Designing a nanobody against a GIY-YIG domain-containing protein

The surface this nanobody covers combines a hydrophobic patch formed by a strand and a helix, a loop offering a leucine and backbone hydrogen-bonding groups, and several charged side chains. It belongs to a GIY-YIG domain-containing protein from Candidatus Marinimicrobia.

Target sequence: MKQGVVYILECSNGSFYTGVTNNLEERLNLHQRGLASKFTAGHRPVKLVWNSDEMNIDDTILLEKQIKGWRGEKKLALINEEYEKLPELARRYSFKNLNLSS

Starting nanobody: QVQLQESGGGLVQAGGSLRLSCKASGITLKDFETTWYRQAPGKERELVALINRDGDGNTVDSVKGRFTISRDNVQNTVYLEMNNLKPEDTAVYYCNAKSLLGDENYWGQGTQVTVSS

The two are predicted to dock like this:
Amino acid sequence: MKQGVVYILECSNGSFYTGVTNNLEERLNLHQRGLASKFTAGHRPVKLVWNSDEMNIDDTILLEKQIKGWRGEKKLALINEEYEKLPELARRYSFKNLNLSS
Amino acid sequence: QVQLQESGGGLVQAGGSLRLSCKASGITLKDFETTWYRQAPGKERELVALINRDGDGNTVDSVKGRFTISRDNVQNTVYLEMNNLKPEDTAVYYCNAKSLLGDENYWGQGTQVTVSS
Repeated sequence: MKQGVVYILECSNGSFYTGVTNNLEERLNLHQRGLASKFTAGHRPVKLVWNSDEMNIDDTILLEKQIKGWRGEKKLALINEEYEKLPELARRYSFKNLNLSS
Repeated sequence: QVQLQESGGGLVQAGGSLRLSCKASGITLKDFETTWYRQAPGKERELVALINRDGDGNTVDSVKGRFTISRDNVQNTVYLEMNNLKPEDTAVYYCNAKSLLGDENYWGQGTQVTVSS
């Protein structure tokens, strides 16, 4: 089965870049070398601030599109692993760090 | 059937220029990340240049300022323009096209570049 991860980078200007890959280590290396994207190349260094578990390719693409459409508060909630603030994700995706305090 | 065909290699004097082409059929290169690799005899294949799906082209430091990667979406072709060629640039140059998640990964047959001193 083909699988991938969604990831979020924080750029040097404080903006966020969302991407997908089947090999996170290689993809991060390309970003740090300024080879992966003009946006991240111009705002290095970049820092990995969040990534998903491996999921099937279709779910990876859907999640990436969803996160790209989010405004900053939702992105920050995801980065800080505040999954209780993101109910739209709990039904569709499993996250290993989901922590629901009661 | 997917095919990547490199062309434009040859023999050139040091300081000279060449433009390599990677023409694709069976896929649309703008949907792929395209990379030029090179391999000299007895050495490992090394990345030289990458152009992403958005058309951002970048090169490794050893060829920065001398090589330029670009894509023509109408001709479905990726180019590597090589200027100020040096004998150490002598290698077989390969075109690679990889989908966003790497689930499709295609290679060309290679084109020889030989730079004489």

All structures and outcomes here are computed predictions, not measurements. Numbering is sequential along each chain rather than by an antibody scheme, and residues belong to the binder unless marked as the target's. Each variant is made from, and compared with, the best so far, called the working design.

1. Problem: L50 in CDR2 rests against target L30. How should L50V rank against the working design? Solution: Below it in predicted binding. The variant cannot be placed reliably on the target, so contacts offer no explanation.

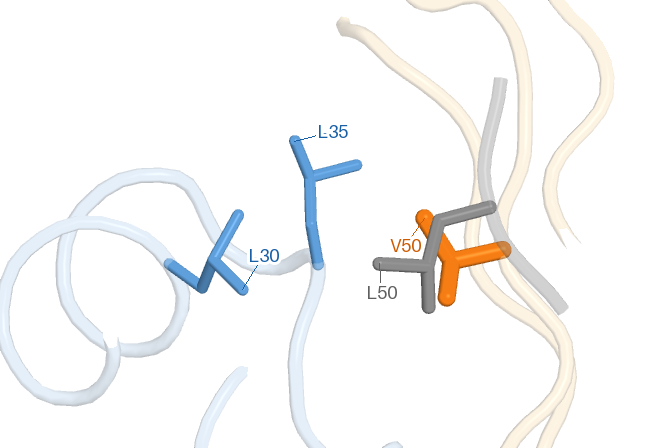
L50V beside target L30 and L35, with the old side chain gray, the new one orange and target residues blue. Dashes in these pictures mark polar contacts in a single prediction; only those that persist from model to model count as bonds in the text.

2. Problem: In CDR3, L100 touches target V20, while L101 lies against target V20, T21 and I57 and hydrogen-bonds through its backbone to target N22. If we introduce L100V/L101N, should we expect improvement? Solution: No, expect a large decline. No dependable pose emerges. A shorter side chain and a polar one probably cover this hydrophobic patch poorly, though their effects cannot be separated.

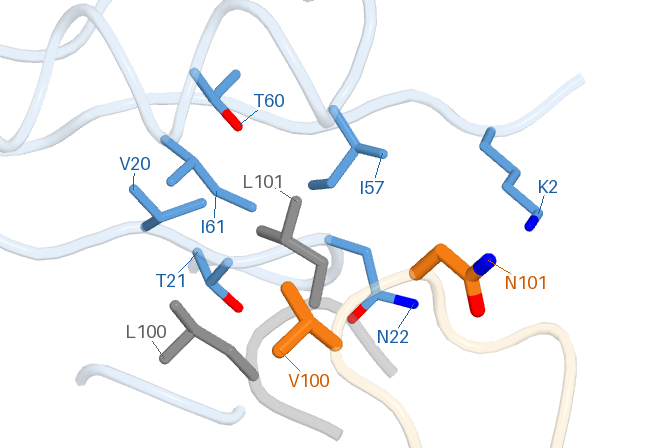
L100V/L101N with target residues including V20, T21, N22 and I57.

3. Problem: L50 touches target L30, and D56, also in CDR2, meets target S37 and K38, hydrogen-bonding to the latter's backbone. What does L50A/D56V do to binding? Solution: It is predicted to impair binding severely. The binder's placement becomes uncertain. Alanine offers less packing surface and valine's side chain cannot hydrogen-bond, so either could contribute.

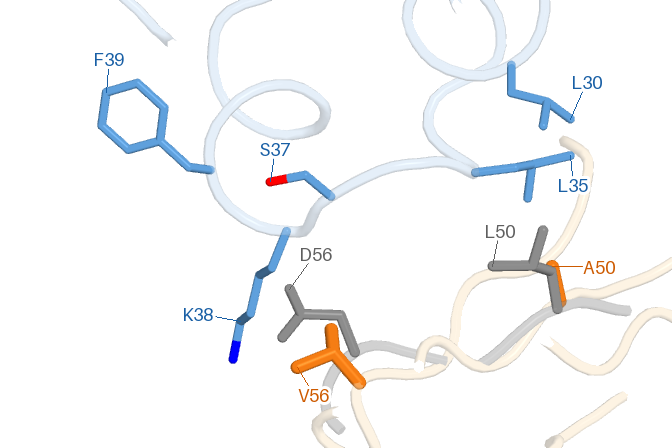
L50A/D56V with target L30, L35, S37, K38 and F39.

4. Problem: D56 bonds to the backbone of target K38, and N58 in CDR2 leans on target L35. Is D56V/N58Q a gain, a loss or a wash? Solution: A large predicted loss. The complex is too uncertain to read. Both variants containing D56V fare badly, which casts suspicion on it without isolating it.

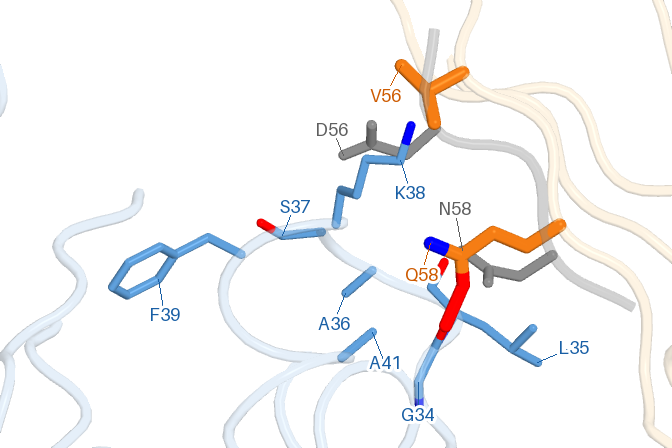
D56V/N58Q beside the target stretch from G34 to F39.

5. Problem: Would D56T/N58T, at those same contacts with target K38 and L35, make the binder better? Solution: Probably not; it looks far worse. Again there is no trustworthy pose. Threonine can hydrogen-bond, but may lack the reach or charge needed to replace aspartate, and the change at 58 may also matter.

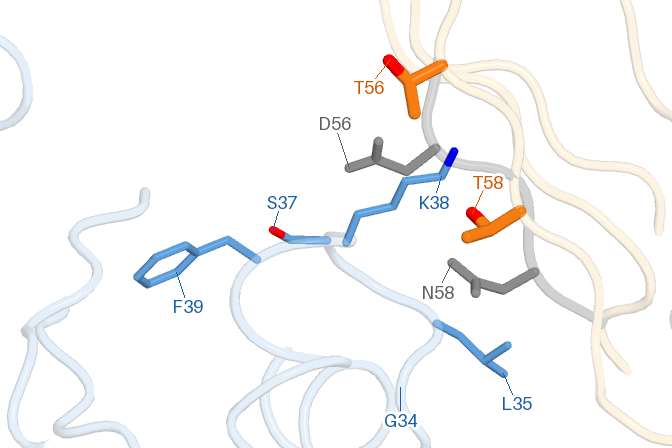
D56T/N58T with target G34, L35, S37, K38 and F39.

6. Problem: N52 in CDR2 hydrogen-bonds to the backbone of target A36. Where does N52H stand relative to the working design? Solution: Far behind in predicted binding. Its contacts cannot be assigned, but a histidine ring may be too bulky to fit so near the target's backbone.

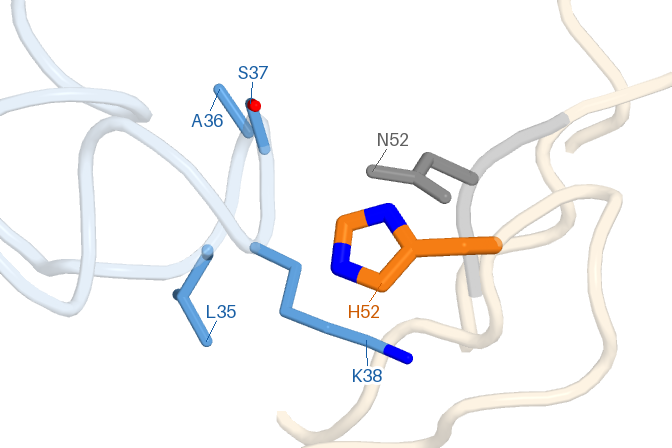
N52H with target L35, A36, S37 and K38.

7. Problem: N58 lies against target L35. How should N58M rank against the working design? Solution: Above it in predicted binding, and the change is kept. M58 spreads across target L35, A36 and S37. Its longer, flexible, nonpolar side chain probably follows the loop's surface better.

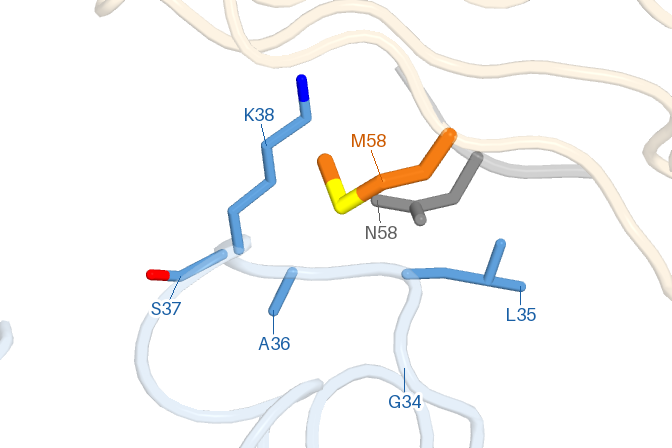
N58M beside the target stretch from G34 to K38.

8. Problem: L50 now only grazes target L35, and D103 in CDR3 touches target K2. If we introduce L50V/D103I, should we expect improvement? Solution: Yes, improvement is expected, and both changes carry forward. V50 remains marginal, while I103 settles against target I57. That hydrophobic contact is a plausible cause, since L50V alone hurts the starting design, but D103I is not tested separately.

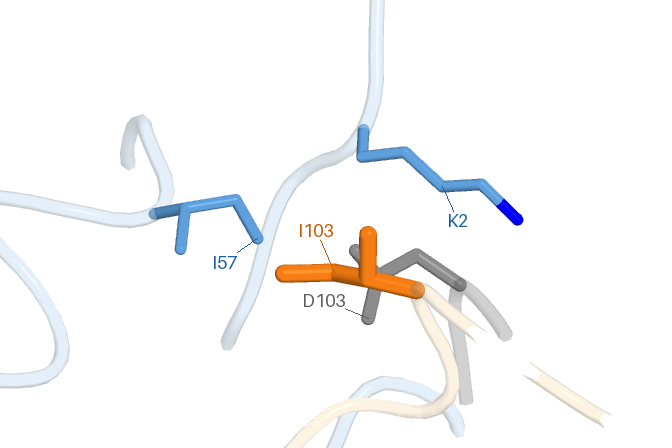
D103I with target K2 and I57.

9. Problem: N52 and D56 bond to the backbone at target A36 and K38, respectively. Explain what N52K/D56V does to binding. Solution: It sharply impairs predicted binding. No reliable arrangement is found. Both hydrogen bonds are probably lost, and the more positive CDR2 may repel target K38.

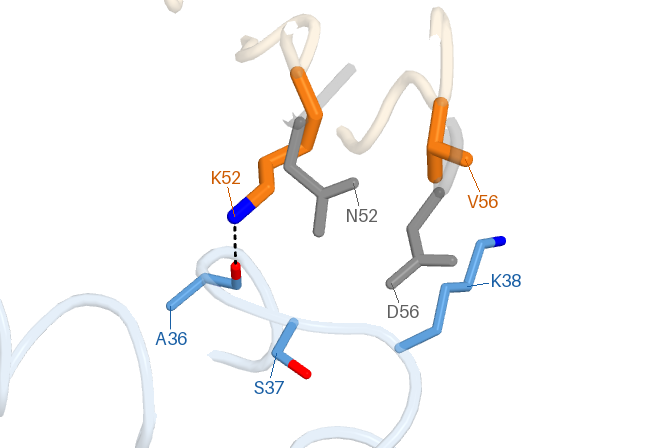
N52K/D56V with target A36, S37 and K38.

10. Problem: D54 in CDR2 has no consistent contact with the target. Is D54E a gain, a loss or a wash? Solution: A predicted wash, so D54 stays. Glutamate finds no lasting partner either, and keeping the same charge outside the interface presumably alters little.

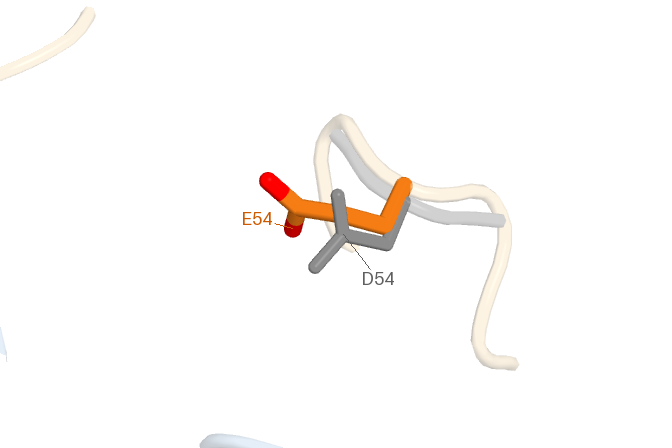
D54E, with no target residue near enough to draw.

11. Problem: G57 in CDR2 just brushes target K38. Would G57D make the binder better? Solution: Probably, yes, and it joins the working design. D57 forms a salt bridge with target K38. The predicted gain likely comes from pairing with that lysine's charge where glycine has no side chain to offer.

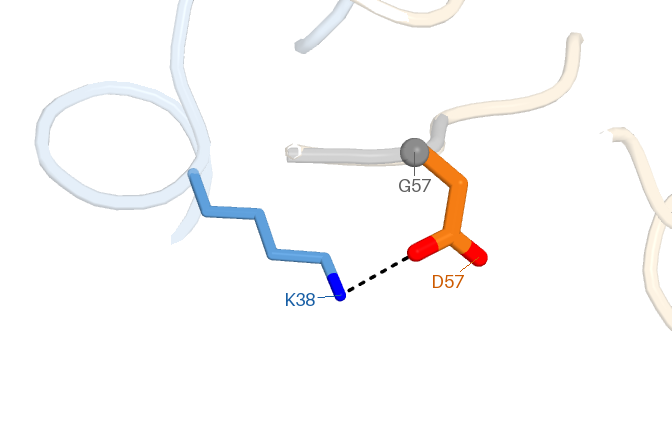
G57D with target K38.

12. Problem: D57 pairs with the charge of target K38. Where does D57W stand relative to the working design? Solution: Far behind in predicted binding. W57 hydrogen-bonds to target K38 through its own backbone, but the salt bridge disappears, as does D56's bond to the target backbone. The bulky ring may unsettle its neighbor as well as removing the charge.

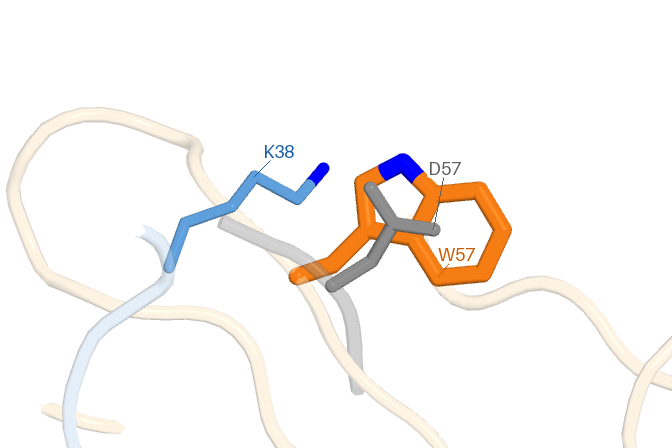
D57W with target K38.

13. Problem: K30 in CDR1 has no lasting target contact, and I103 touches target I57. How should K30S/I103W rank against the working design? Solution: Above it in predicted binding, and both changes are kept. S30 also lacks a steady partner, whereas W103 contacts target K2, Q3, N22 and I57 and hydrogen-bonds to the backbone of target Q3. Elsewhere in CDR3, K98 gains a salt bridge with target E26, and L101 gains contact with target G4 and a backbone-to-backbone bond with target N22. Tryptophan may seat the whole loop better, although a contribution from K30S cannot be excluded.

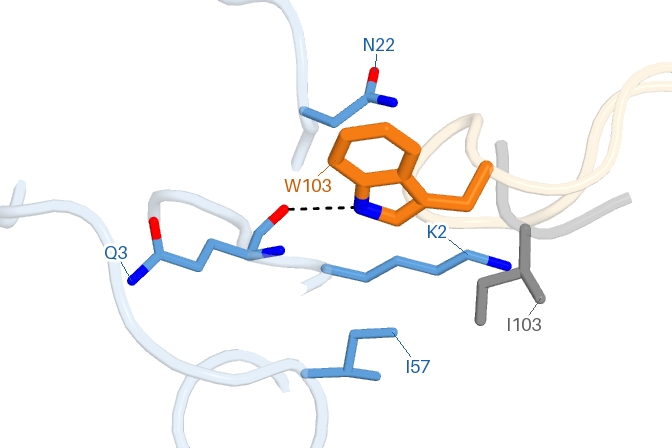
I103W with target K2, Q3, N22 and I57.

14. Problem: M58 covers target L35, A36 and S37, while W103 spans target K2, Q3, N22 and I57. If we introduce M58N/W103L, should we expect improvement? Solution: No, expect a steep decline. The variant has no convincing pose. Undoing the favorable methionine while removing the large ring probably weakens packing in two places at once.

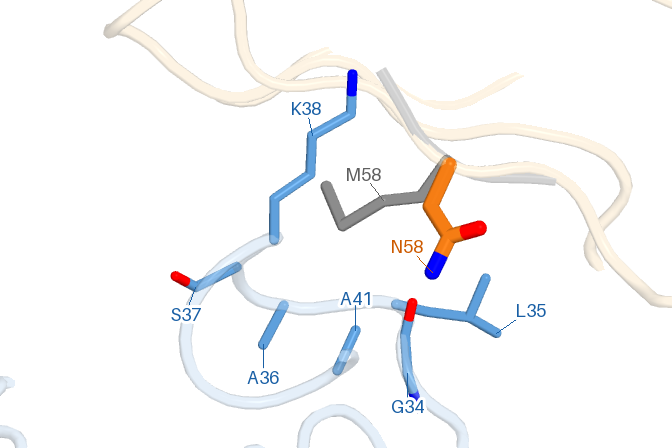
M58N, with the variant laid onto the earlier design's pose, beside target G34 to K38 and A41.

15. Problem: W103 touches target K2, Q3, N22 and I57 and bonds to the backbone of target Q3. What does W103Q do to binding? Solution: It is predicted to impair binding. Q103 keeps contact only with target K2 and I57. The backbone of G102 gains a hydrogen bond to target K2, but L101 loses its contacts with target G4 and I61 and its backbone-to-backbone bond with target N22. This suggests that tryptophan also helps position L101.

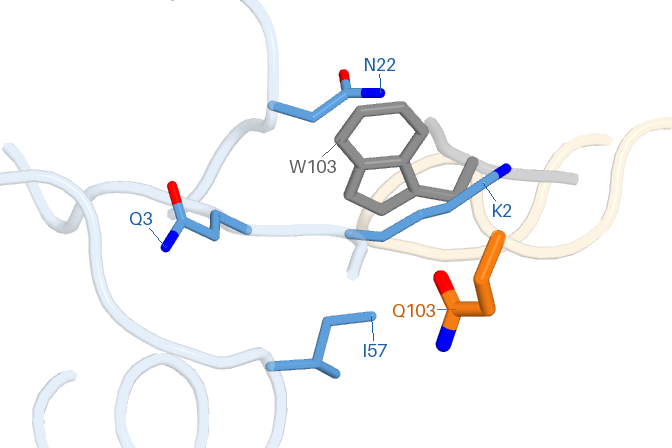
W103Q with target K2, Q3, N22 and I57.

16. Problem: N52 still bonds to the backbone of target A36. Is N52S a gain, a loss or a wash? Solution: A predicted loss. S52 makes no stable target contact, and D56 loses its bond to the backbone of target K38. Serine seems too short, and the two hydrogen bonds may support each other.

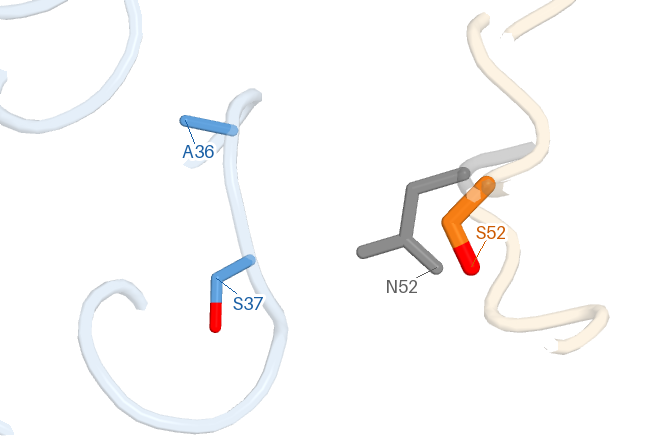
N52S with target A36 and S37.

The best design carries K30S/L50V/G57D/N58M/D103W. Its predicted binding is far better than the starting nanobody's, and its interface is modelled with confidence.

Final sequence: QVQLQESGGGLVQAGGSLRLSCKASGITLSDFETTWYRQAPGKERELVAVINRDGDDMTVDSVKGRFTISRDNVQNTVYLEMNNLKPEDTAVYYCNAKSLLGWENYWGQGTQVTVSS

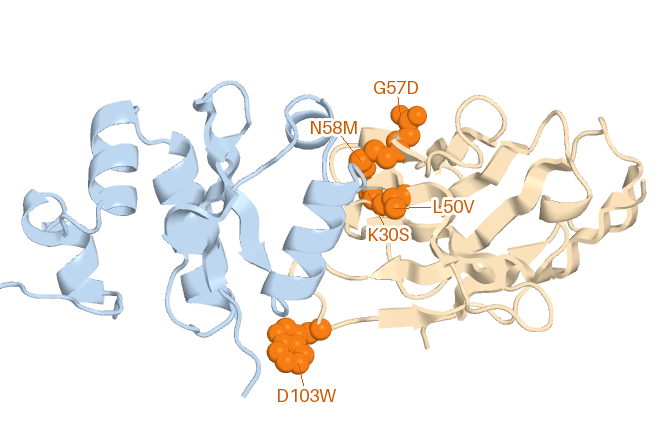
The final complex, with the target pale blue, the binder pale orange and side chains that differ from the start as orange spheres.

In CDR3, the predictions favor large hydrophobic side chains: leucines at 100 and 101 over the patch around target V20, I57 and I61, and tryptophan at 103 reaching toward target K2 and Q3. Glutamine at 103 fares worse, and the valine and asparagine pair at 100 and 101 far worse.

In CDR2, they favor asparagine at 52 and aspartate at 56 for bonding to the target's backbone, aspartate at 57 for the charge of target K38, and methionine at 58 along target L35 to S37. They argue against both larger and smaller replacements at 52, and against tryptophan at 57. Every variant lacking D56 fares far worse, though each carries a second change.

The modelled interface also includes salt bridges from E33 to target R27 and from K98 to target E26, with framework L47 and V60 against target L35, but no variant tests these positions.